# Shaping a helical minibinder against the leucine-responsive regulatory protein

The target is a bacterial leucine-responsive regulatory protein, one of a family of transcription regulators. The site lies toward its C-terminus, where a helical stretch runs beside a β-strand, with loops at the edges.

Target sequence: MIDDIDIQILNILQEKARIPNAEVARQVGMAPSAVLERIRKLEERGIIEGYEVRLNPEPFGQGLTAFITVAATRAGNGRLAGELASITGVQEVHQVAGEDGYLVKLRVAGTTALGRILRDELAAIEGVRSTRTQIVLNTVKETRRIDLENSTGSR

Starting binder, 68 residues: SMSFEGMSREEIEAEIEYQVRQALEAIRYFLENNPDLSEKRRRQLEEWIELEEEDLRERAELRRLEAQ

A model of the two together, with the target as the first chain:
């Protein structure tokens, strides 16, 4: 089980993963060594899968986000998913229920780069029957945060 | 060597061009209906339209020359 102290630590880390152990300890009211031990156990149990930086993509010329629905032929193999995932600029590949295909999240420099990927990479993959592209006009919310409010029995 | 199943190279190019044109129309509509966009975002969207329209014109010119 994950207790209330673990939840507090995880919420702090989801907000700022690069934080001194002493600061986490101060916020949760524990000794730094105790916090470190709890974090190591959360990592060992696979609750914490890793740590990442969040980058603003615009200084790197990656301000266009698009979602591409890929209709597959009825082959149903993992080779298509792997080929989609290997395209430069693809951030997510999801096989979706109720459709024979995938939902792909792509981040690129602009519409010219998008067109090139559609023509030269997506259309070239065996098993792609068709695509439908939706350019993101405005991102209202985008987060990897997991809501932990109801994760323990102590609520 | 691999392409959209059952489509010729010409049909694939036409389909992709259609998708790109639809995206440009969506961007124009958004610009017209959201006058309060930040200046940075407006310029970015306008630049995307300009660059892609130029690319579409160049592709159309190449098709005209190849057709005779």
């Amino acid at each position: 089980m994950i207790d209330d102290i673990d939840i507090q630590i995880l919420n702090i880390l989801q907000e700022k993963a690069r934080i001194p152990n002493a600061e986490v300890a101060r916020q949760v009211g524990m000794a730094p060594s105790a916090v470190l031990e709890r974090i190591r156990k959360l990592e060992e149990r696979g609750i914490i899968e890793g740590y990442e930086v969040r980058l603003n993509p615009e200084p790197f010329g990656q301000g266009l986000t698009a979602f591409i629905t890929v209709a597959a032929t009825r082959a149903g193999n993992g080779r298509l998913a792997g080929e989609l995932a290997s395209i430069t600029g693809v951030q997510e590949v999801h096989q979706v229920a109720g459709e024979d295909g995938y939902l792909v999240k792509l981040r690129v420099a602009g519409t010219t780069a998008l067109g090139r990927i559609l023509r030269d990479e997506l259309a070239a993959i065996e098993g792609v029957r068709s695509t439908r592209t939706q350019i993101v006009l405005n991102t209202v919310k985008e987060t990897r945060r997991i809501d932990l409010e109801n994760s323990t029995g102590s609520r | 060597s691999m392409s959209f199943e059952g489509m010729s190279r010409e049909e694939i190019e036409a389909e992709i061009e259609y998708q790109v044109r639809q995206a440009l129309e969506a961007i124009r509509y958004f610009l017209e209906n959201n006058p309060d966009l930040s200046e940075k975002r407006r310029r970015q969207l306008e630049e995307w339209i300009e660059l892609e329209e130029e690319d579409l014109r160049e592709r159309a010119e190449l098709r005209r020359l190849e057709a005779q």

Binder helix 1 lies along the target's helix and strand, while helix 2 meets the region around target Thr111. All structures and outcomes here are computed, not measured, so they may be mistaken. Each design is made from, and compared with, the best so far, called the parent.

## 1. E52N

Glu52, in binder helix 2, rests against target Thr111 and hydrogen-bonds to the side chain and backbone of Thr112. For the E52N variant, predicted affinity falls relative to the parent. No reliable pose emerges; perhaps the shorter, neutral amide cannot keep those bonds here. Glu52 stays.

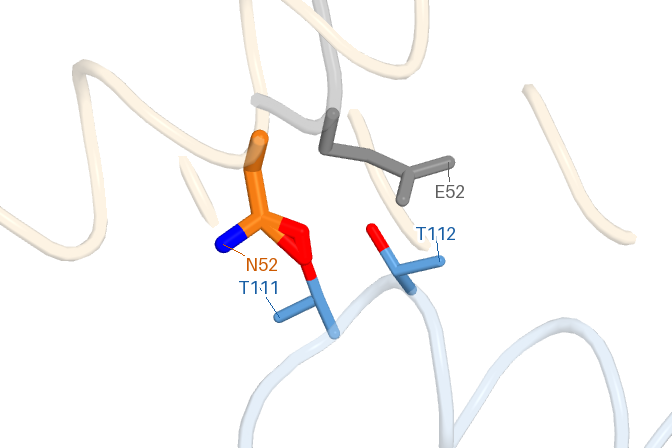
E52N beside target Thr111 and Thr112, with the old side chain in gray, the new one in orange and target residues in blue. These views use one predicted model apiece and draw its polar contacts as dashes; only those that persist from model to model count as bonds in the text.

## 2. F4N

Phe4, in the binder's N-terminal loop, lies against target Ala123, Val128 and Thr131. F4N is predicted to be detrimental to binding, and the model cannot place the variant with confidence. A small polar amide is probably a poor substitute for a ring on this largely nonpolar patch. Phe4 is retained.

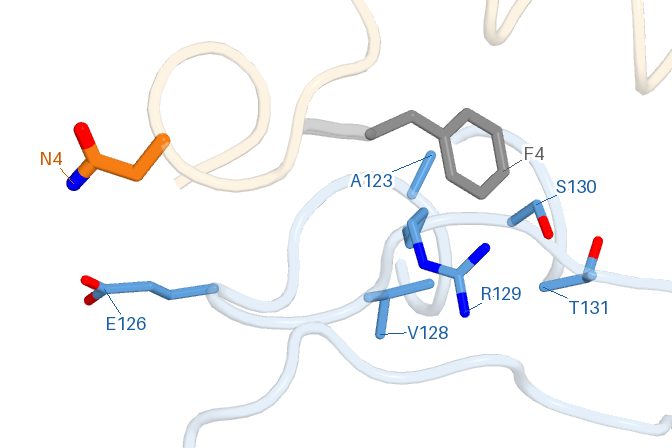
F4N laid onto the parent's pose, near target Ala123, Val128 and Thr131.

## 3. Q19D

Gln19, in binder helix 1, hydrogen-bonds to Thr131 and Thr133 on the target strand, including the Thr131 backbone. In the Q19D variant, the binder's modelled hold is stronger. Asp19 bonds to both threonines and the Thr133 backbone, and sits against Arg132, whose charge may suit a carboxylate.

The pose also shifts, so the gain need not be local. Binder Ser1 and Met7 reach target Arg129 and binder Ile12 meets Ala123, while Phe4 leaves Ala123 and Thr131, and Glu13 leaves Arg119. This becomes the parent.

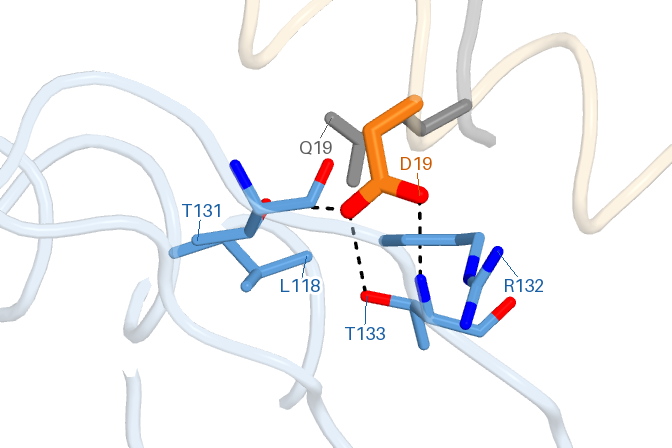
Q19D with target Leu118, Thr131, Arg132 and Thr133.

## 4. E15L/W48H

Binder Glu15 touches target Ser130, and Trp48, in helix 2, covers target Gly63, Leu64, Gly110, Thr111 and Ile135. The calculations suggest that E15L/W48H leaves affinity much lower, with no dependable pose. Losing the broad indole over backbone exposed by glycines is a plausible cause, but the two mutations cannot be separated. Neither is kept.

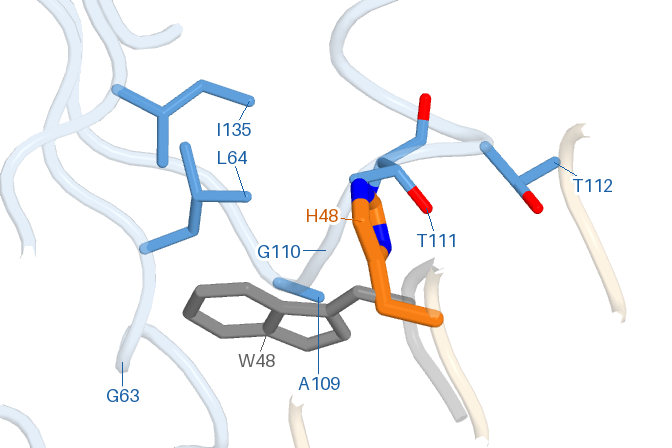
W48H laid onto the parent's pose, near target Gly63, Leu64, Gly110, Thr111 and Ile135.

## 5. F4W

In the shifted pose, binder Phe4 only grazes target Thr73 and Arg129. If F4W is introduced, binding is expected to improve. Trp4 settles against target Leu122, Ala123, Val128 and Thr131 and hydrogen-bonds to the Ala123 backbone. The larger ring seems to recover the patch that phenylalanine had left. Binder Glu5 replaces Ser1 and Met7 at target Arg129, and Glu15 leaves Ser130. F4W is carried forward.

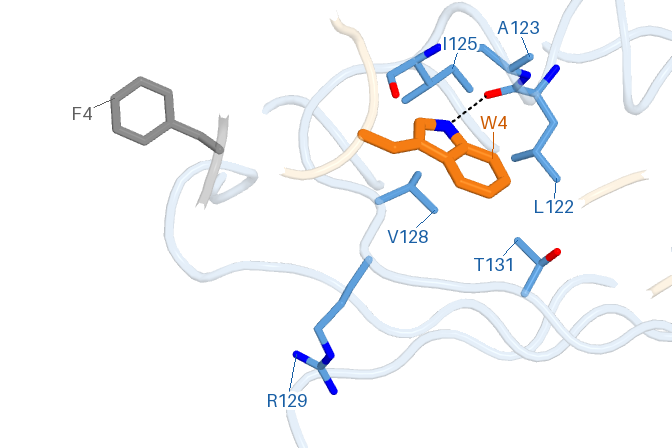
F4W near target Leu122, Ala123, Val128 and Thr131, with the old binder laid onto the new pose.

## 6. E52D

Binder Glu52 now touches target Thr111 and forms a salt bridge with Arg119. For E52D, computed affinity stays about level. Asp52 keeps the Thr111 contact but loses the bridge, suggesting that this ion pair is dispensable. Meanwhile binder Trp4 moves from target Ala123 toward Arg129, which might compensate. The parent is unchanged.

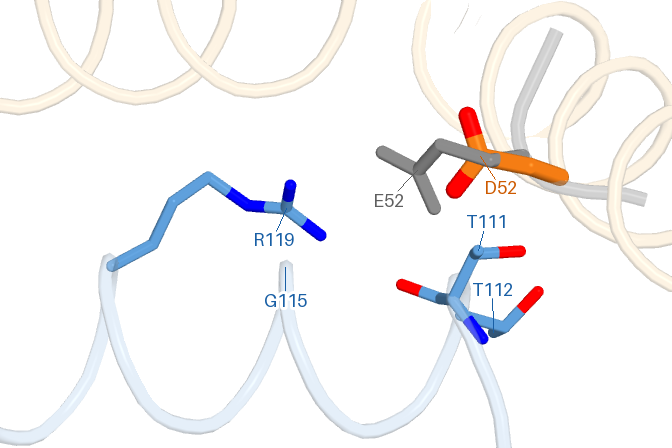
E52D with target Thr111, Thr112, Gly115 and Arg119.

## 7. I12L/I27T

Both isoleucines belong to binder helix 1: Ile12 contacts target Ala123, and Ile27 contacts Ile135 and Leu137. Applied to this binder, I12L/I27T is predicted to be very detrimental, and the docking becomes uncertain. Threonine would bring a hydroxyl to a hydrophobic surface, though the altered shape at position 12 could also be responsible. Both isoleucines remain.

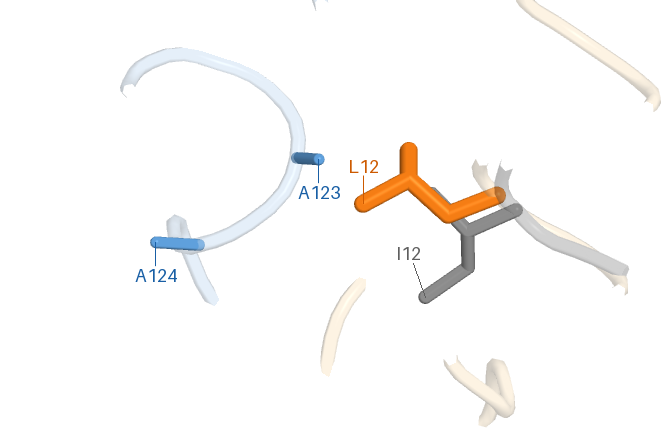
I12L laid onto the parent's pose, beside target Ala123 and Ala124.

## 8. V20R

Val20, midway along binder helix 1, just brushes target Leu118. In the V20R variant, the predicted hold is far weaker, and no pose is convincing. A long, charged side chain is probably hard to bury against this nonpolar part of the target helix, especially with target Arg119 nearby. The mutation is dropped.

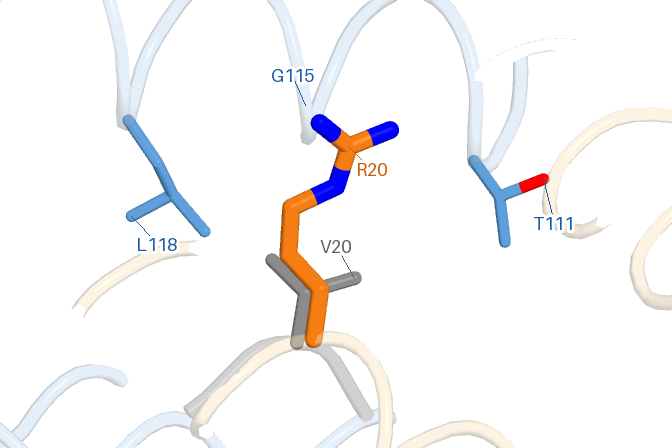
V20R with target Thr111, Gly115 and Leu118.

## 9. E17D

Glu17, in binder helix 1, has no consistent contact with the target. It would seem from the model that E17D leaves affinity higher. Asp17 forms a salt bridge with target Arg119; the charge is the same, so the shorter side chain presumably positions it better. Binder Trp4 also trades its bond to the Ala123 backbone for a main-chain bond with target Arg129, which binder Glu5 no longer touches. E17D joins the parent.

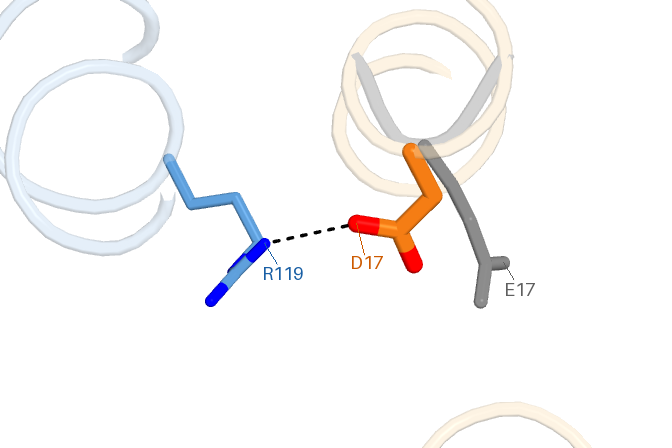
E17D with target Arg119.

## 10. E52N

In this parent, binder Glu52 still touches target Thr111 and pairs with Arg119. With E52N introduced, binding is expected to weaken sharply. Asn52 lies against Thr111 and bonds to its backbone, and binder Trp48 gains a bond to the target Ala109 backbone, but binder Asp19 loses its bond to Thr131.

The missing salt bridge is an incomplete explanation, since Asp52 lost it harmlessly. Negative charge near Arg119 may help in this setting, but the contacts do not account for so large a drop. Glu52 is kept.

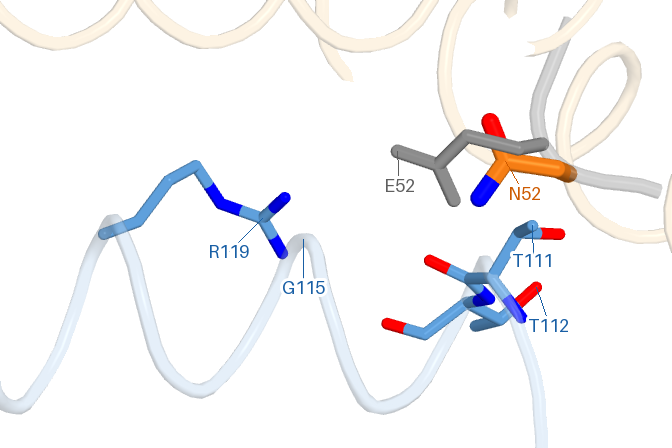
E52N with target Thr111, Thr112, Gly115 and Arg119.

## 11. I12Y

Binder Ile12 now makes only glancing contact with target Ala123. For I12Y, predicted affinity falls steeply, and the complex is no longer confidently modelled. The bulky ring may crowd the target helix or neighbouring binder Trp4; a light contact need not mean spare room. Ile12 stays.

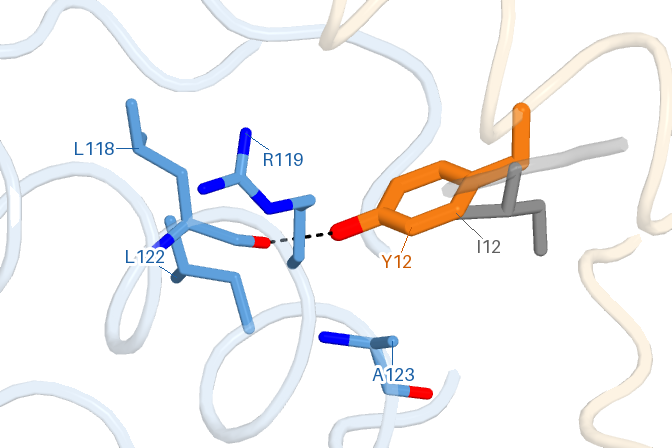
I12Y with target Leu118, Arg119, Leu122 and Ala123.

## 12. D19L

Binder Asp19 hydrogen-bonds to target Thr131 and Thr133, including the latter's backbone, and touches Arg132. D19L is predicted to be strongly detrimental, giving no trustworthy pose. Leucine cannot make those bonds and would likely cover the strand's polar groups without satisfying them. It is not adopted.

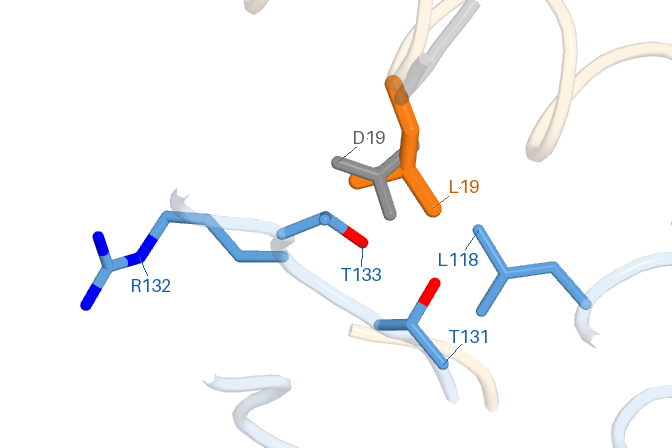
D19L laid onto the parent's pose, near target Leu118, Thr131, Arg132 and Thr133.

## 13. S1N

Ser1, at the binder's N-terminus, skims target Ser130. In the S1N variant, the computed hold is essentially unchanged. Asn1 bonds to the target Thr131 backbone, while binder Trp4 loses touch with Leu122. These may cancel, or a bond from a mobile terminus may be worth little. The parent keeps Ser1.

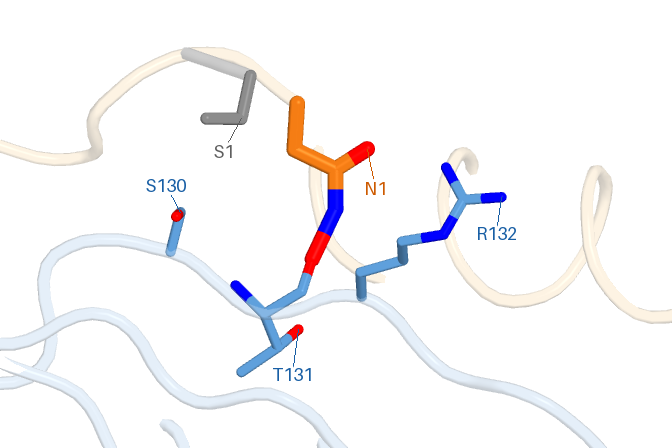
S1N with target Ser130, Thr131 and Arg132.

## 14. D19T

This mutation also replaces binder Asp19, the partner of target Thr131, Arg132 and Thr133. The prediction is that D19T leaves affinity much lower, without a settled pose. Polarity alone appears insufficient: threonine's hydroxyl may not reach the strand, and β-branching is unfavorable in a helix. Asp19 remains.

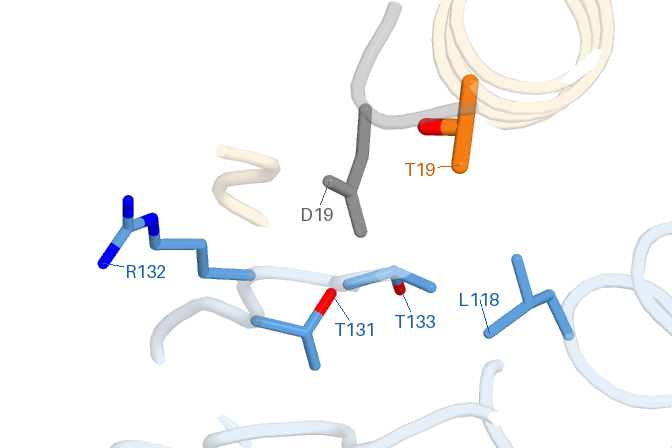
D19T with target Leu118, Thr131, Arg132 and Thr133.

## 15. A23I/E52N

Binder Ala23, in helix 1, touches target Ile135, while Glu52 contacts Thr111 and Arg119. If A23I/E52N is introduced, binding is predicted to improve. Ile23 spans target Thr133 and Ile135, and Asn52 nestles against Thr111 and Thr112, hydrogen-bonding with both. Binder Gln44 gains a bond to target Glu58, and binder Glu13 returns to Arg119, though close to the like-charged Asp120. Binder Asp19 loses its links to Thr131 and Arg132, and Trp4 leaves Leu122.

Design 10 tested E52N alone on this same parent, so A23I makes the difference between the two, probably by filling space against the strand. Whether Asn52 helps once Ile23 is present is untested. Both are carried forward.

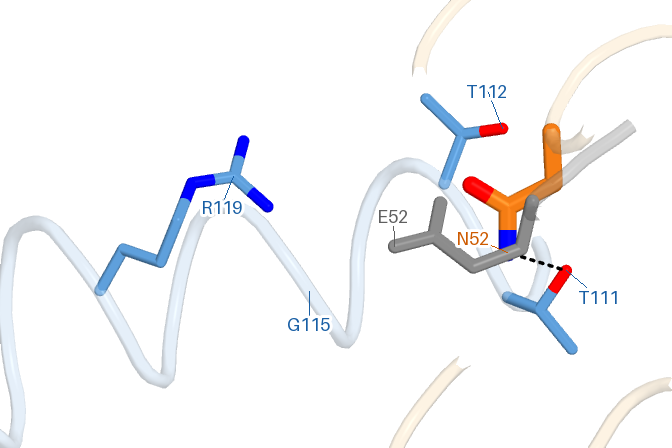
E52N with target Thr111, Thr112, Gly115 and Arg119.

## 16. W4T/N52Q

Binder Trp4 covers target Ala123 and Val128 through Thr131, with a main-chain bond to Arg129; Asn52 engages Thr111 and Thr112. For W4T/N52Q, predicted affinity falls sharply, and no clear pose is found. Loss of the ring would fit the result for F4N, but the longer amide at position 52 may contribute too. Neither is retained.

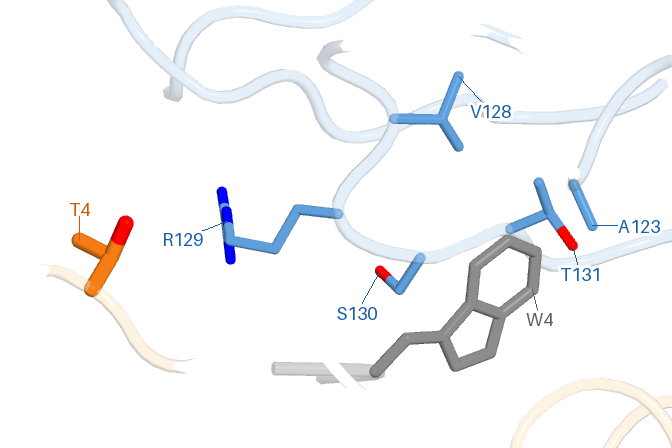
W4T laid onto the parent's pose, near target Ala123 and Val128 through Thr131.

## 17. D17Y

Binder Asp17 is salt-bridged to target Arg119. D17Y is predicted to be highly detrimental, and the binder's placement becomes unreliable. Tyrosine removes the charge and adds bulk. Since Glu17 was tolerated without a steady bridge, the cost probably goes beyond that one ion pair. Asp17 stays.

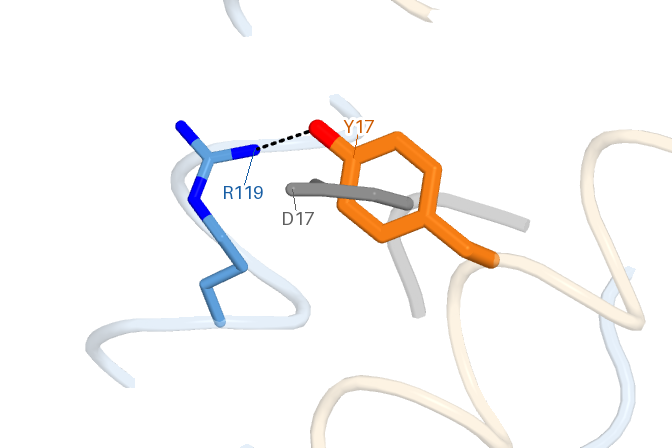
D17Y with target Arg119.

## 18. M2G/D19Q/V20L

Binder Met2 lightly touches target Arg129 and Ser130, Asp19 by now has no persistent partner, and Val20 grazes target Thr111 and Gly115. In the M2G/D19Q/V20L variant, the modelled hold is stronger. Gly2 remains peripheral, Gln19 bonds to the target Thr131 backbone, and Leu20 fits against Leu114 and Gly115.

Leucine may fill the hollow over the glycine, and glutamine may reach a strand that aspartate no longer engages, but no single mutation can be credited. All three are kept.

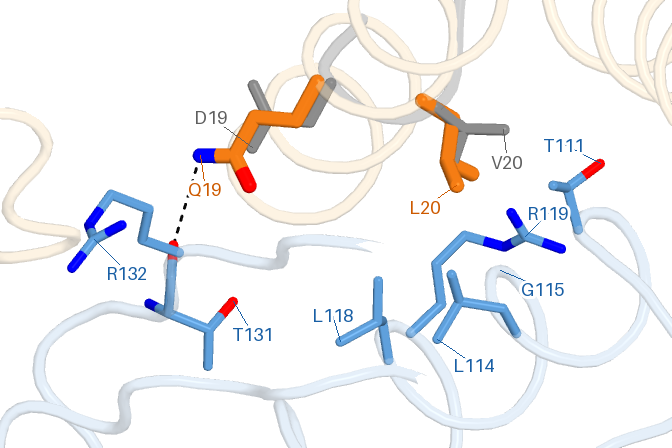
V20L and D19Q with target Leu114, Gly115, Leu118, Thr131 and Arg132.

## What this target wants from a binder

Design 18 is the best overall, with a confidently modelled interface and predicted binding far better than at the start. It carries M2G/F4W/E17D/V20L/A23I/E52N, with position 19 back to glutamine.

Final sequence: SGSWEGMSREEIEAEIDYQLRQILEAIRYFLENNPDLSEKRRRQLEEWIELNEEDLRERAELRRLEAQ

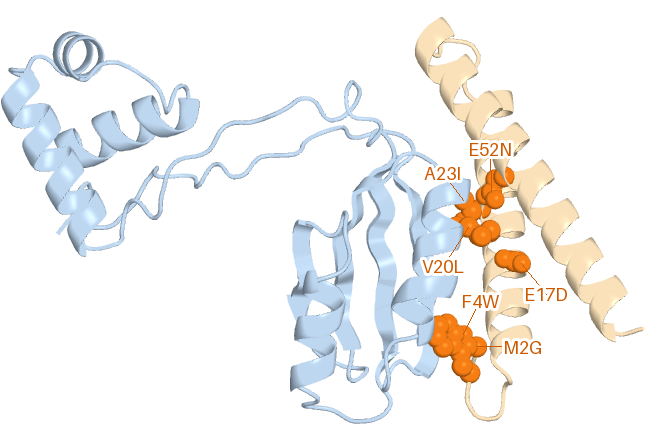
The final complex, with the target in pale blue, the binder in pale orange and side chains that differ from the start as orange spheres.

The predictions favor large aromatic residues flanking the interface: binder Trp4 over target Ala123 and Val128 through Thr131, and Trp48 over target Gly63, Leu64 and Gly110, although Trp48 was never changed alone. Between them, helix 1 supplies a hydrophobic face. Binder Ile16 and Leu20 meet the target helix, while Ile23, Ile27 and Phe30 follow Thr133, Ile135 and Leu137.

Among polar contacts, the predictions favor acidic side chains near target Arg119, where binder Asp17 and Asp55 form salt bridges. Binder position 19 suits aspartate or glutamine, depending on the pose, to hydrogen-bond with the strand. Position 52 needs a polar partner for target Thr111 and Thr112, and asparagine fares well there only alongside Ile23.

The models argue against small polar residues at binder position 4, tyrosine at 12 or 17, leucine or threonine at 19, and arginine at 20. They also show that an added hydrogen bond need not improve predicted binding, and that a mutation's value can depend on the rest of the interface.